The target, a DNA polymerase sequence from Microbacteriaceae: MSDEAKSMNESSQELEHRIYAVLGREVKLSSPRSVAEALVDQAGLPLTVRGKRGYRVDSATLEQLQAEHPHEVLDLVLRWRKAKNAERRHSAAPARTVLREAIDYEEIAEIMGVKAQTVRVYAVRDPDFPPVTAMVGRTPLRSRRAVERYLKLREARQGSSGGRPPRPVNAD

The starting binder, a nanobody: QVQLQESGGGLVQAGGSLRLSCAASGNIFSIGAMGWYRQAPGKEREFVAGIFKPYTAYADSVKGRFTISRDNAKNTVYLQMNSLKPEDTAVYYCAARLRGGIWMYWGQGTQVTVSS

Computed backbone of the complex, before any changes:
């Protein structure tokens, strides 16, 4: 009970903060590309398995890597994924049925073709930005249909803009 | 080029406390995280604590007993070690990791010995 309950009670937010402290920067943990870059660049881990969009960082790959190259950040990322999954499973069953319609900042960012940080700015600064319709834990969710309408409205207001900066410069 | 200088190690009885310090000098703007690792004889070096303000991390074995903090003005990181146990006996190494690279800098290490 105590060991298993202790493991199940870790919040994903606490684990994120620990990961940032170990790596020395914030990392978008929901992005496989961002995780892969951080594991190579900050942790020096030898990623070798490639998928369609770069190195694979699925849990099975990270478990194999942890067995061969133990690193505190691999343990933390795997525990973060476990905590995220547990947090999703504790959502009400009606929330699961609505999930394709209720979306978070990352999904909104994908729909709009921008970074999640840009979405957060729109959520604060644009009065036409769709309202929050649900909360799962501390995560605000909005209607997919409302976001799609907003995107059309924004395109009509502005044409098409919002290009994003290129990759960071690395001296090596 | 980052240089790390540790201090504060020593001998202490179980249940006691020590405070380690690590001063960073050189190209300090490039430092992302600072932290502490430890290595007992015959064992691998293991993570103890890290700080990337405002974020902190601790090994599970020291959580609740050790506290990491950083003085921004002095670019110095501290490890307050309370409720020390014999299994905390090790050489403690300060470490600094660069923001944009895989580089990690190490201090020379300071011995901490906890007697029962």
């Amino acid at each position: 009970m105590s060991d298993e309950a202790k493991s199940m009670n870790e919040s994903s937010q606490e684990l994120e903060h620990r990961i940032y402290a170990v790596l020395g920067r914030e990392v978008k943990l929901s992005s496989p590309r961002s995780v892969a870059e951080a594991l190579v660049d900050q942790a020096g881990l030898p990623l070798t398995v490639r998928g369609k969009r770069g190195y694979r960082v699925d849990s099975a790959t990270l478990e194999q890597l942890q067995a061969e190259h133990p690193h505190e950040v691999l343990d933390l990322v795997l525990r973060w994924r476990k905590a995220k999954n547990a947090e999703r499973r504790h959502s009400a069953a009606p929330a699961r049925t609505v999930l394709r319609e209720a979306i978070d900042y990352e999904e909104i960012a994908e729909i709009m073709g921008v970074k999640a940080q840009t979405v957060r700015v729109y959520a604060v600064r644009d009065p036409d930005f769709p309202p929050v319709t649900a909360m799962v834990g501390r995560t605000p969710l909005r209607s997919r249909r409302a976001v799609e309408r907003y995107l059309k409205l924004r395109e009509a207001r502005q044409g098409s803009s919002g290009g994003r900066p290129p990759r960071p410069v690395n001296a090596d | 080029q980052v240089q790390l200088q540790e201090s504060g190690g020593g001998l202490v009885q179980a249940g006691g406390s020590l405070r380690l310090s690590c001063a960073a000098s050189g190209n300090i703007f490039s430092i992302g995280a600072m932290g502490w690792y430890r290595q007992a004889p015959g064992k691998e070096r293991e993570f103890v604590a890290g700080i990337f303000k405002p974020y902190t991390a601790y090994a599970d074995s020291v959580k609740g007993r050790f506290t990491i903090s950083r003085d921004n003005a002095k670019n110095t990181v501290y490890l307050q070690m309370n409720s020390l146990k014999p299994e905390d006996t090790a050489v403690y190494y300060c470490a600094a990791r660069l923001r944009g690279g895989i580089w990690m800098y190490w201090g020379q290490g300071t011995q901490v010995t906890v007697s029962s």

The site centres on a target helix carrying His17, Arg18, Tyr20, Ala21, Val22 and Leu23, and the loop after it, Gly24 to Glu26. The nanobody's CDR2 lies over this stretch, CDR3 reaches target Asp41 and Gln42, and framework Asp60 forms salt bridges with target Arg18 and Arg79. Numbering runs sequentially along each chain, without an antibody scheme.

All structures and outcomes here come from computed models of the interface, not from measurement. Each round mutates the parent, the best nanobody so far, and is compared with it.

Round 1. What does I102R do? In CDR3, Ile102 packs against target Asp41 and makes a backbone hydrogen bond with it.

Result: A large predicted gain, and this becomes the parent. Arg102 keeps the packing and forms a salt bridge with Asp41, so matching that negative charge is the likely benefit. Elsewhere, binder Arg97 gains a hydrogen bond to the target's Leu23 backbone, and binder Lys63 switches from target Glu14 to Glu10.

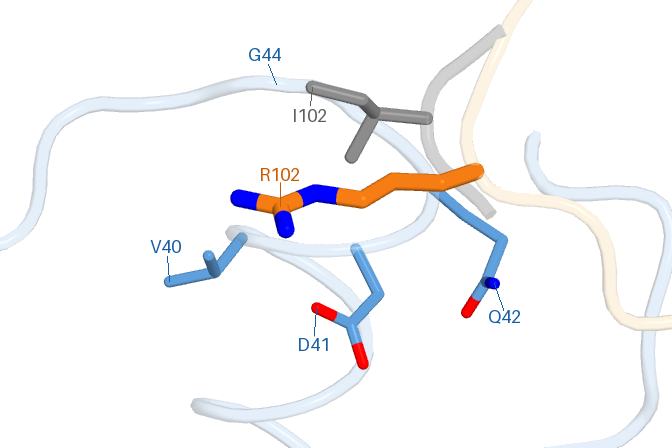
I102R beside target Val40, Asp41, Gln42 and Gly44, with the old side chain gray, the new one orange and target residues blue. These views use one predicted model apiece and draw its polar contacts as dashes; the discussion ignores those that don't recur across predictions.

Round 2. How does F52T+Y58F+A59V+R97G fare? In CDR2, Phe52 rests on target Tyr20, Gly24 and Arg25, Tyr58's backbone bonds to Arg18, and Ala59 grazes Glu72. In CDR3, Arg97 hydrogen-bonds to the target backbone at Leu23 and Gln42.

Result: It underperforms badly in silico, with no reliable placement. Removing both a ring and a long hydrogen-bond donor may be costly, but no single mutation can be blamed.

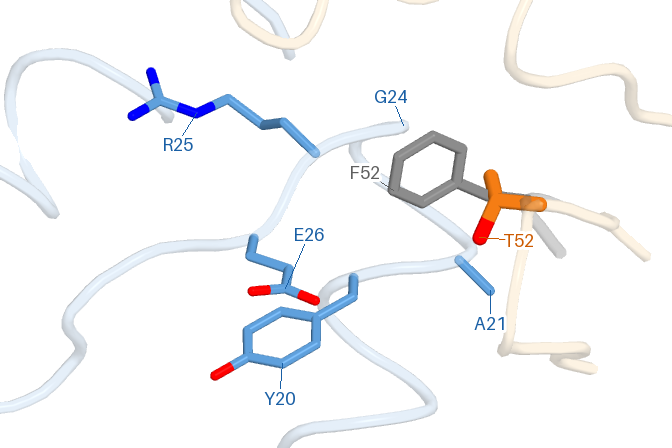
F52T laid onto the parent's pose, near target Tyr20, Gly24 and Arg25.

Round 3. What about F52W alone, at the ring covering target Tyr20, Gly24 and Arg25?

Result: The variant is a far poorer predicted binder and has no trustworthy pose. The larger ring may not fit with the neighbours it has in this parent.

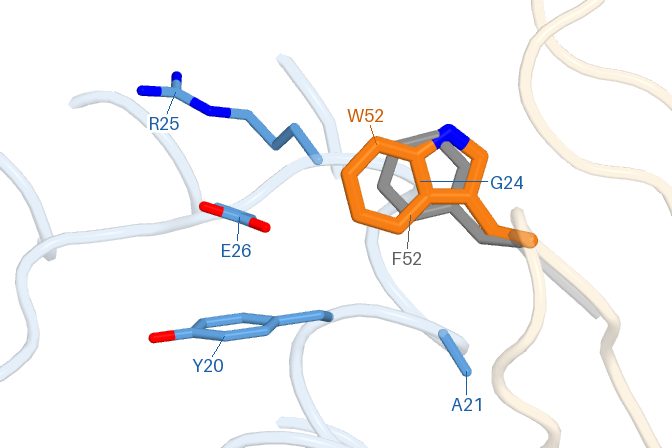
F52W overlaid on the parent's pose, by target Tyr20, Ala21 and Gly24 to Glu26.

Round 4. What follows from R97N+R102I? Arg97 bonds to the target's Leu23 and Gln42 backbone, and Arg102 pairs with Asp41.

Result: A predicted loss. Asn97 reaches Leu23 but not Gln42, and Ile102 trades the salt bridge for a backbone bond. Round 1 suggests that giving up Arg102 accounts for at least part of this.

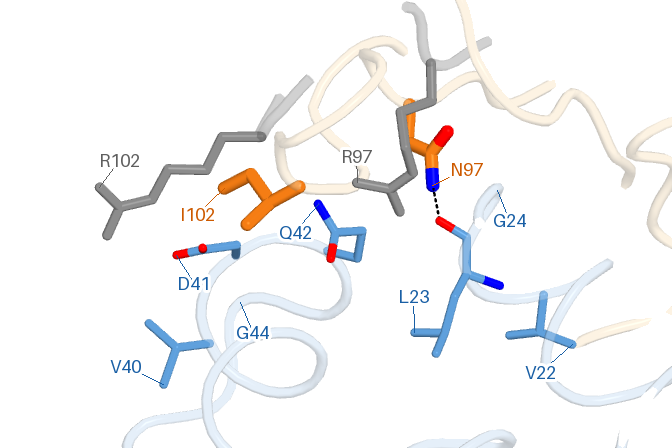
R97N+R102I near target Leu23, Asp41 and Gln42.

Round 5. How does R97H compare, changing only the residue that spans target Leu23 and Gln42?

Result: It underperforms in silico. His97 keeps the Gln42 contacts and bonds to the target backbone at Val22 instead of Leu23. Such similar contacts leave the loss unexplained, though arginine's reach or charge may matter.

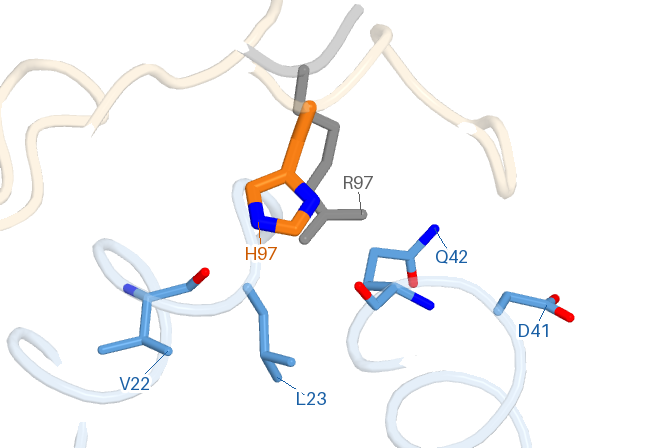
R97H among target Val22, Leu23, Asp41 and Gln42.

Round 6. What happens with A33T+F52L+R97Y+R102H? Ala33 in CDR1 brushes target Gly24, Phe52 covers Tyr20, Gly24 and Arg25, and the arginines hold Leu23, Gln42 and Asp41.

Result: The predicted loss is large, and the model cannot settle on a pose. Losing both positive charges near Asp41 and Gln42 may contribute.

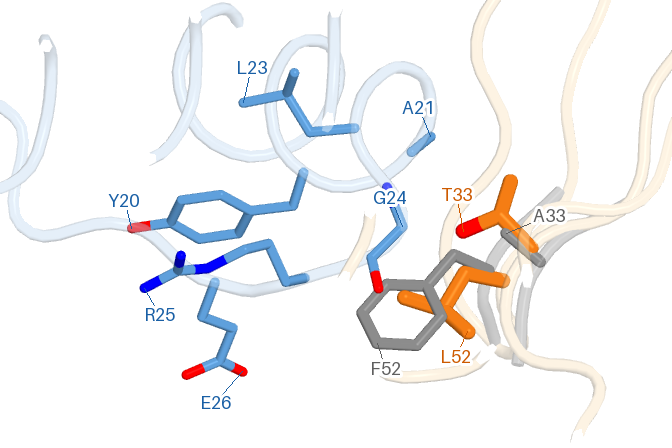
F52L+A33T on the parent's pose, near target Tyr20, Gly24 and Arg25.

Round 7. And G50S+Y55I+Y58I+R102F? In CDR2, Gly50 skims target Ala21, while Tyr55 packs on His17, Tyr20, Ala21 and Glu26 and hydrogen-bonds to Glu26. Tyr58's backbone meets target Arg18, and Arg102 pairs with Asp41.

Result: This is a much poorer predicted binder, with uncertain placement. Ile55 and Phe102 cannot make the polar side-chain contacts they replace, a plausible part of the cost.

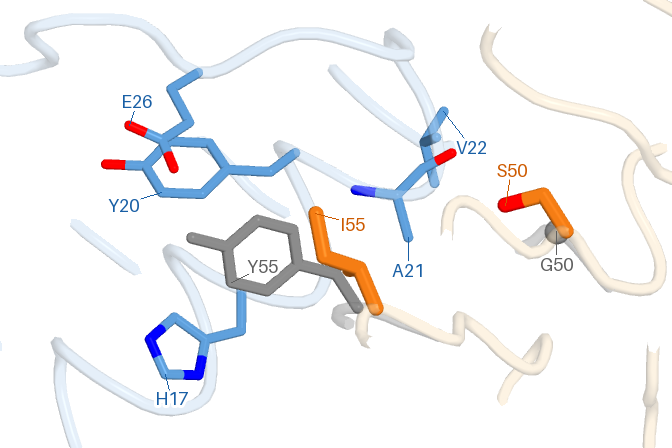
Y55I+G50S laid onto the parent's pose, by target His17, Tyr20, Ala21 and Glu26.

Round 8. What comes of Y55L+T56V+A57L+Y58H, all in CDR2? Tyr55 lies along the target helix and bonds to Glu26, Thr56 lightly touches that helix, and Ala57 and Tyr58 contact Arg18.

Result: It underperforms heavily in silico, and no dependable pose emerges. Branched hydrophobic side chains may crowd the helix or suit its polar residues poorly.

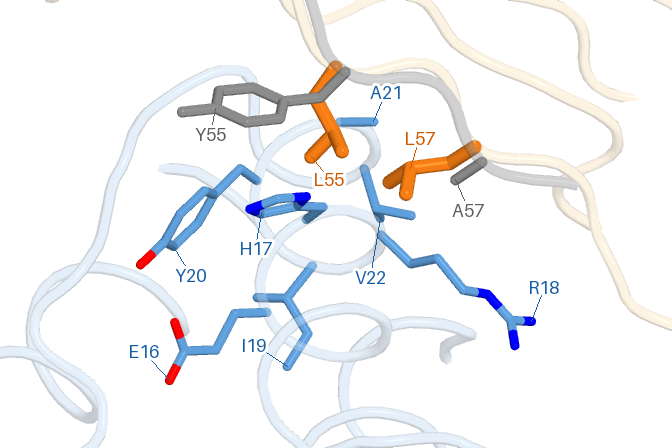
Y55L+A57L overlaid on the parent's pose, along target Glu16 to Val22.

Round 9. What does Y55G do by itself to the position contacting target His17, Tyr20, Ala21 and Glu26?

Result: A large predicted loss. The nanobody adopts another pose, where Gly55 only grazes target Val136. This isolated change suggests that the tyrosine side chain anchors the original pose.

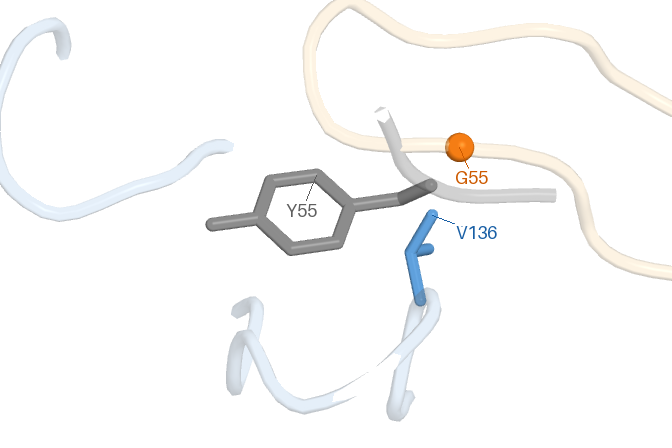
Y55G with the parent laid onto the new pose, near target Val136.

Round 10. How about Y55R+T56S+Y58D+R102S? Tyr55 and Thr56 face the target helix, Tyr58's backbone bonds to Arg18, and Arg102 pairs with Asp41.

Result: The variant is a far poorer predicted binder, without a credible pose. Arginine could in principle pair with target Glu26, but the set removes both the Tyr55 ring and the Asp41 salt bridge, which probably matter more.

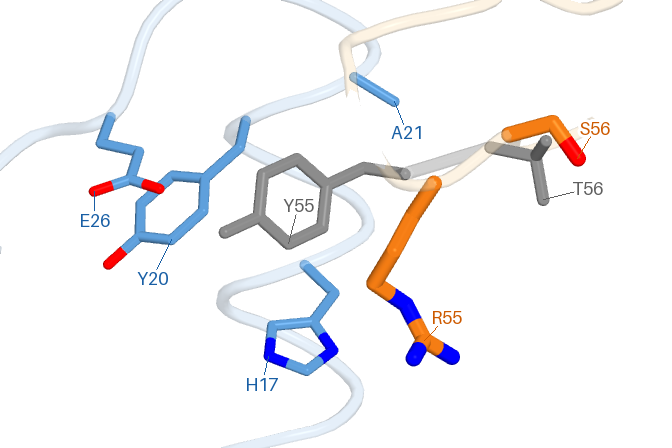
Y55R+T56S on the parent's pose, beside target His17, Tyr20, Ala21 and Glu26.

Round 11. What is the effect of A33N+G50T+F52W+A57S? Ala33 and Gly50 just reach target Gly24 and Ala21 respectively, Phe52 covers Tyr20, Gly24 and Arg25, and Ala57 packs on Arg18.

Result: It outperforms the parent in silico and replaces it. Asn33 hydrogen-bonds to the target backbone at Ala21 and Val22, Thr50 to the Ala21 backbone, and Ser57 to Arg18. Trp52 extends the ring's coverage to Ala21 and Glu26. Binder Arg97 loses its Leu23 bond but now bonds to Val22.

Small polar side chains probably suit the exposed backbone near the helix end. Since F52W alone fares badly in round 3, tryptophan seems to depend on its new neighbours, and the credit belongs to the set.

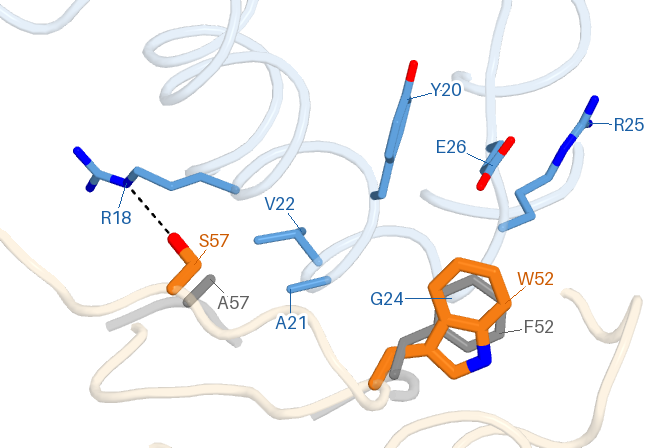
F52W+A57S against target Arg18, Tyr20, Ala21 and Gly24 to Glu26.

Round 12. What does I28T+W103K change? Neither Ile28 in CDR1 nor Trp103 in CDR3 touches the target consistently.

Result: This is a better predicted binder and becomes the parent. The new residues have no lasting target contact either, so the contacts do not explain the gain.

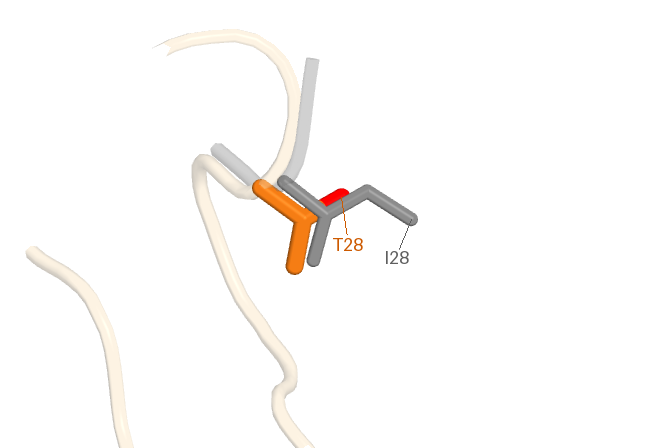
I28T, with no target residue close enough to be drawn.

Round 13. How does S57A+G101S fare? Ser57 hydrogen-bonds to target Arg18, and Gly101 in CDR3 lightly touches Asp41 and Gln42.

Result: A predicted loss. Ala57 still packs on Arg18 but lacks the hydroxyl to bond with it. Ser101 adds no firm contact, and binder Arg102 stops packing on Asp41. Either mutation could be responsible.

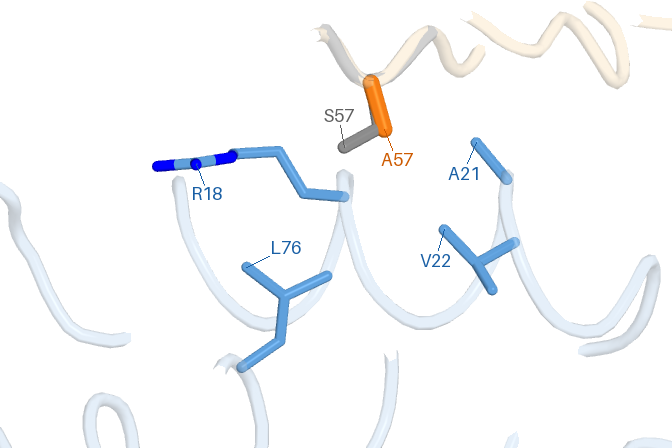
S57A near target Arg18, Ala21, Val22 and Leu76.

Round 14. What about N33A+T50G+W52F+R97N? Asn33 and Thr50 bond to the backbone of the target helix, Trp52 spans the helix and loop, and Arg97 bonds to the backbone at Val22 and Gln42.

Result: It underperforms by a wide margin in silico. The pose shifts: Ala33 meets target Arg25, Phe52 moves toward His17, and Asn97 lands on Arg25 and Glu26. Gly50 hardly reaches Ala21. The lost backbone bonds probably help hold the nanobody in register.

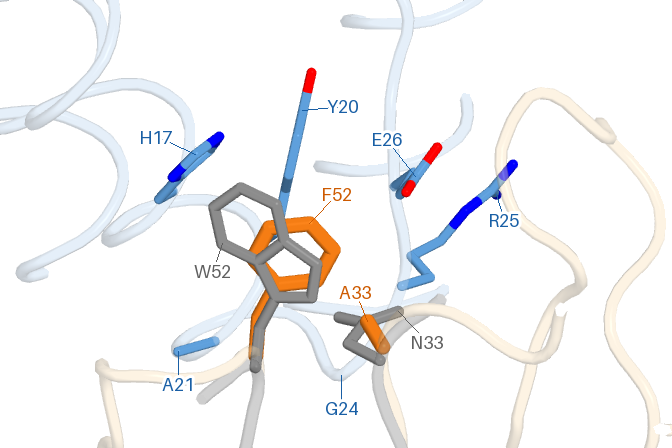
W52F+N33A with the parent laid onto the new pose, near target His17, Tyr20, Arg25 and Glu26.

Round 15. What follows from Y55H+S57I+R97W+R102L? Tyr55 bonds to target Glu26, Ser57 to Arg18, and Arg97 to Val22 and Gln42. Arg102 pairs with Asp41, bonds to the Val40 backbone and packs on Gly44.

Result: The predicted loss is large, and the placement is unreliable. Exchanging so many polar contacts for mostly hydrophobic bulk is a likely cause.

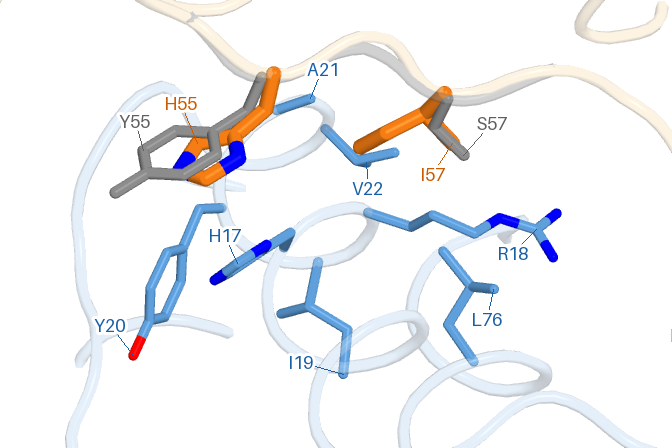
Y55H+S57I overlaid on the parent's pose, by target His17, Arg18, Tyr20 and Ala21.

Round 16. What does R102W do alone, where arginine engages target Val40, Asp41 and Gly44?

Result: This is a much poorer predicted binder. Trp102 only brushes target Ala43 to Leu45, Pro70 and His71. Binder Thr50 and Gly100 also lose their bonds to target Ala21 and Gln42. A neutral ring apparently cannot replace the charge pairing.

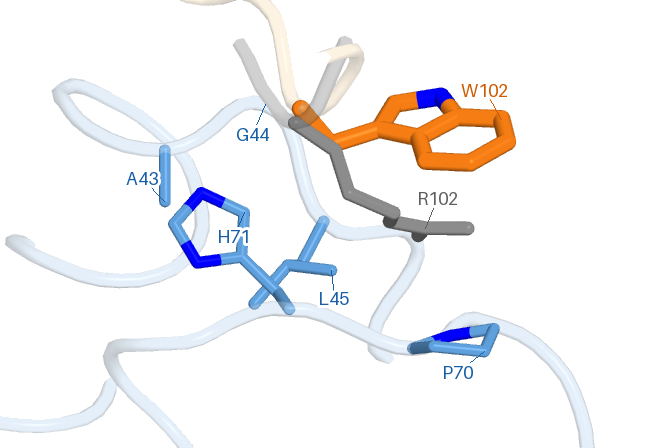
R102W with the parent laid onto the new pose, near target Ala43, Gly44, Leu45, Pro70 and His71.

The best design comes from round 12 and carries I28T+A33N+G50T+F52W+A57S+I102R+W103K. It far outperforms the starting nanobody in silico, with a confidently modelled interface.

Its sequence: QVQLQESGGGLVQAGGSLRLSCAASGNTFSIGNMGWYRQAPGKEREFVATIWKPYTSYADSVKGRFTISRDNAKNTVYLQMNSLKPEDTAVYYCAARLRGGRKMYWGQGTQVTVSS

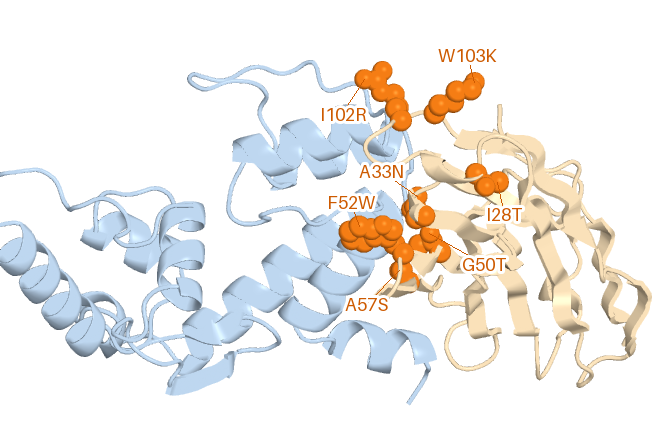
The whole final complex, with the target pale blue, the binder pale orange and side chains that differ from the start as orange spheres.

For this target, the predictions favor arginine at binder position 102 to pair with target Asp41, and arginine at 97 to reach the backbone around Val22 and Gln42. They favor Tyr55 lying on the helix and bonding to Glu26. They also favor Trp52 over Tyr20 and the adjoining loop, but only as part of a set with Asn33, Thr50 and Ser57, small polar residues that bond to the helix backbone and Arg18. Framework Asp60 and Lys63 supply salt bridges throughout the parent line but are never mutated, and the benefit of Thr28 with Lys103 remains unexplained.

The predictions argue against stripping the ring from position 55, putting a neutral hydrophobic residue at 102, shortening Arg97, or enlarging position 52 without the accompanying changes.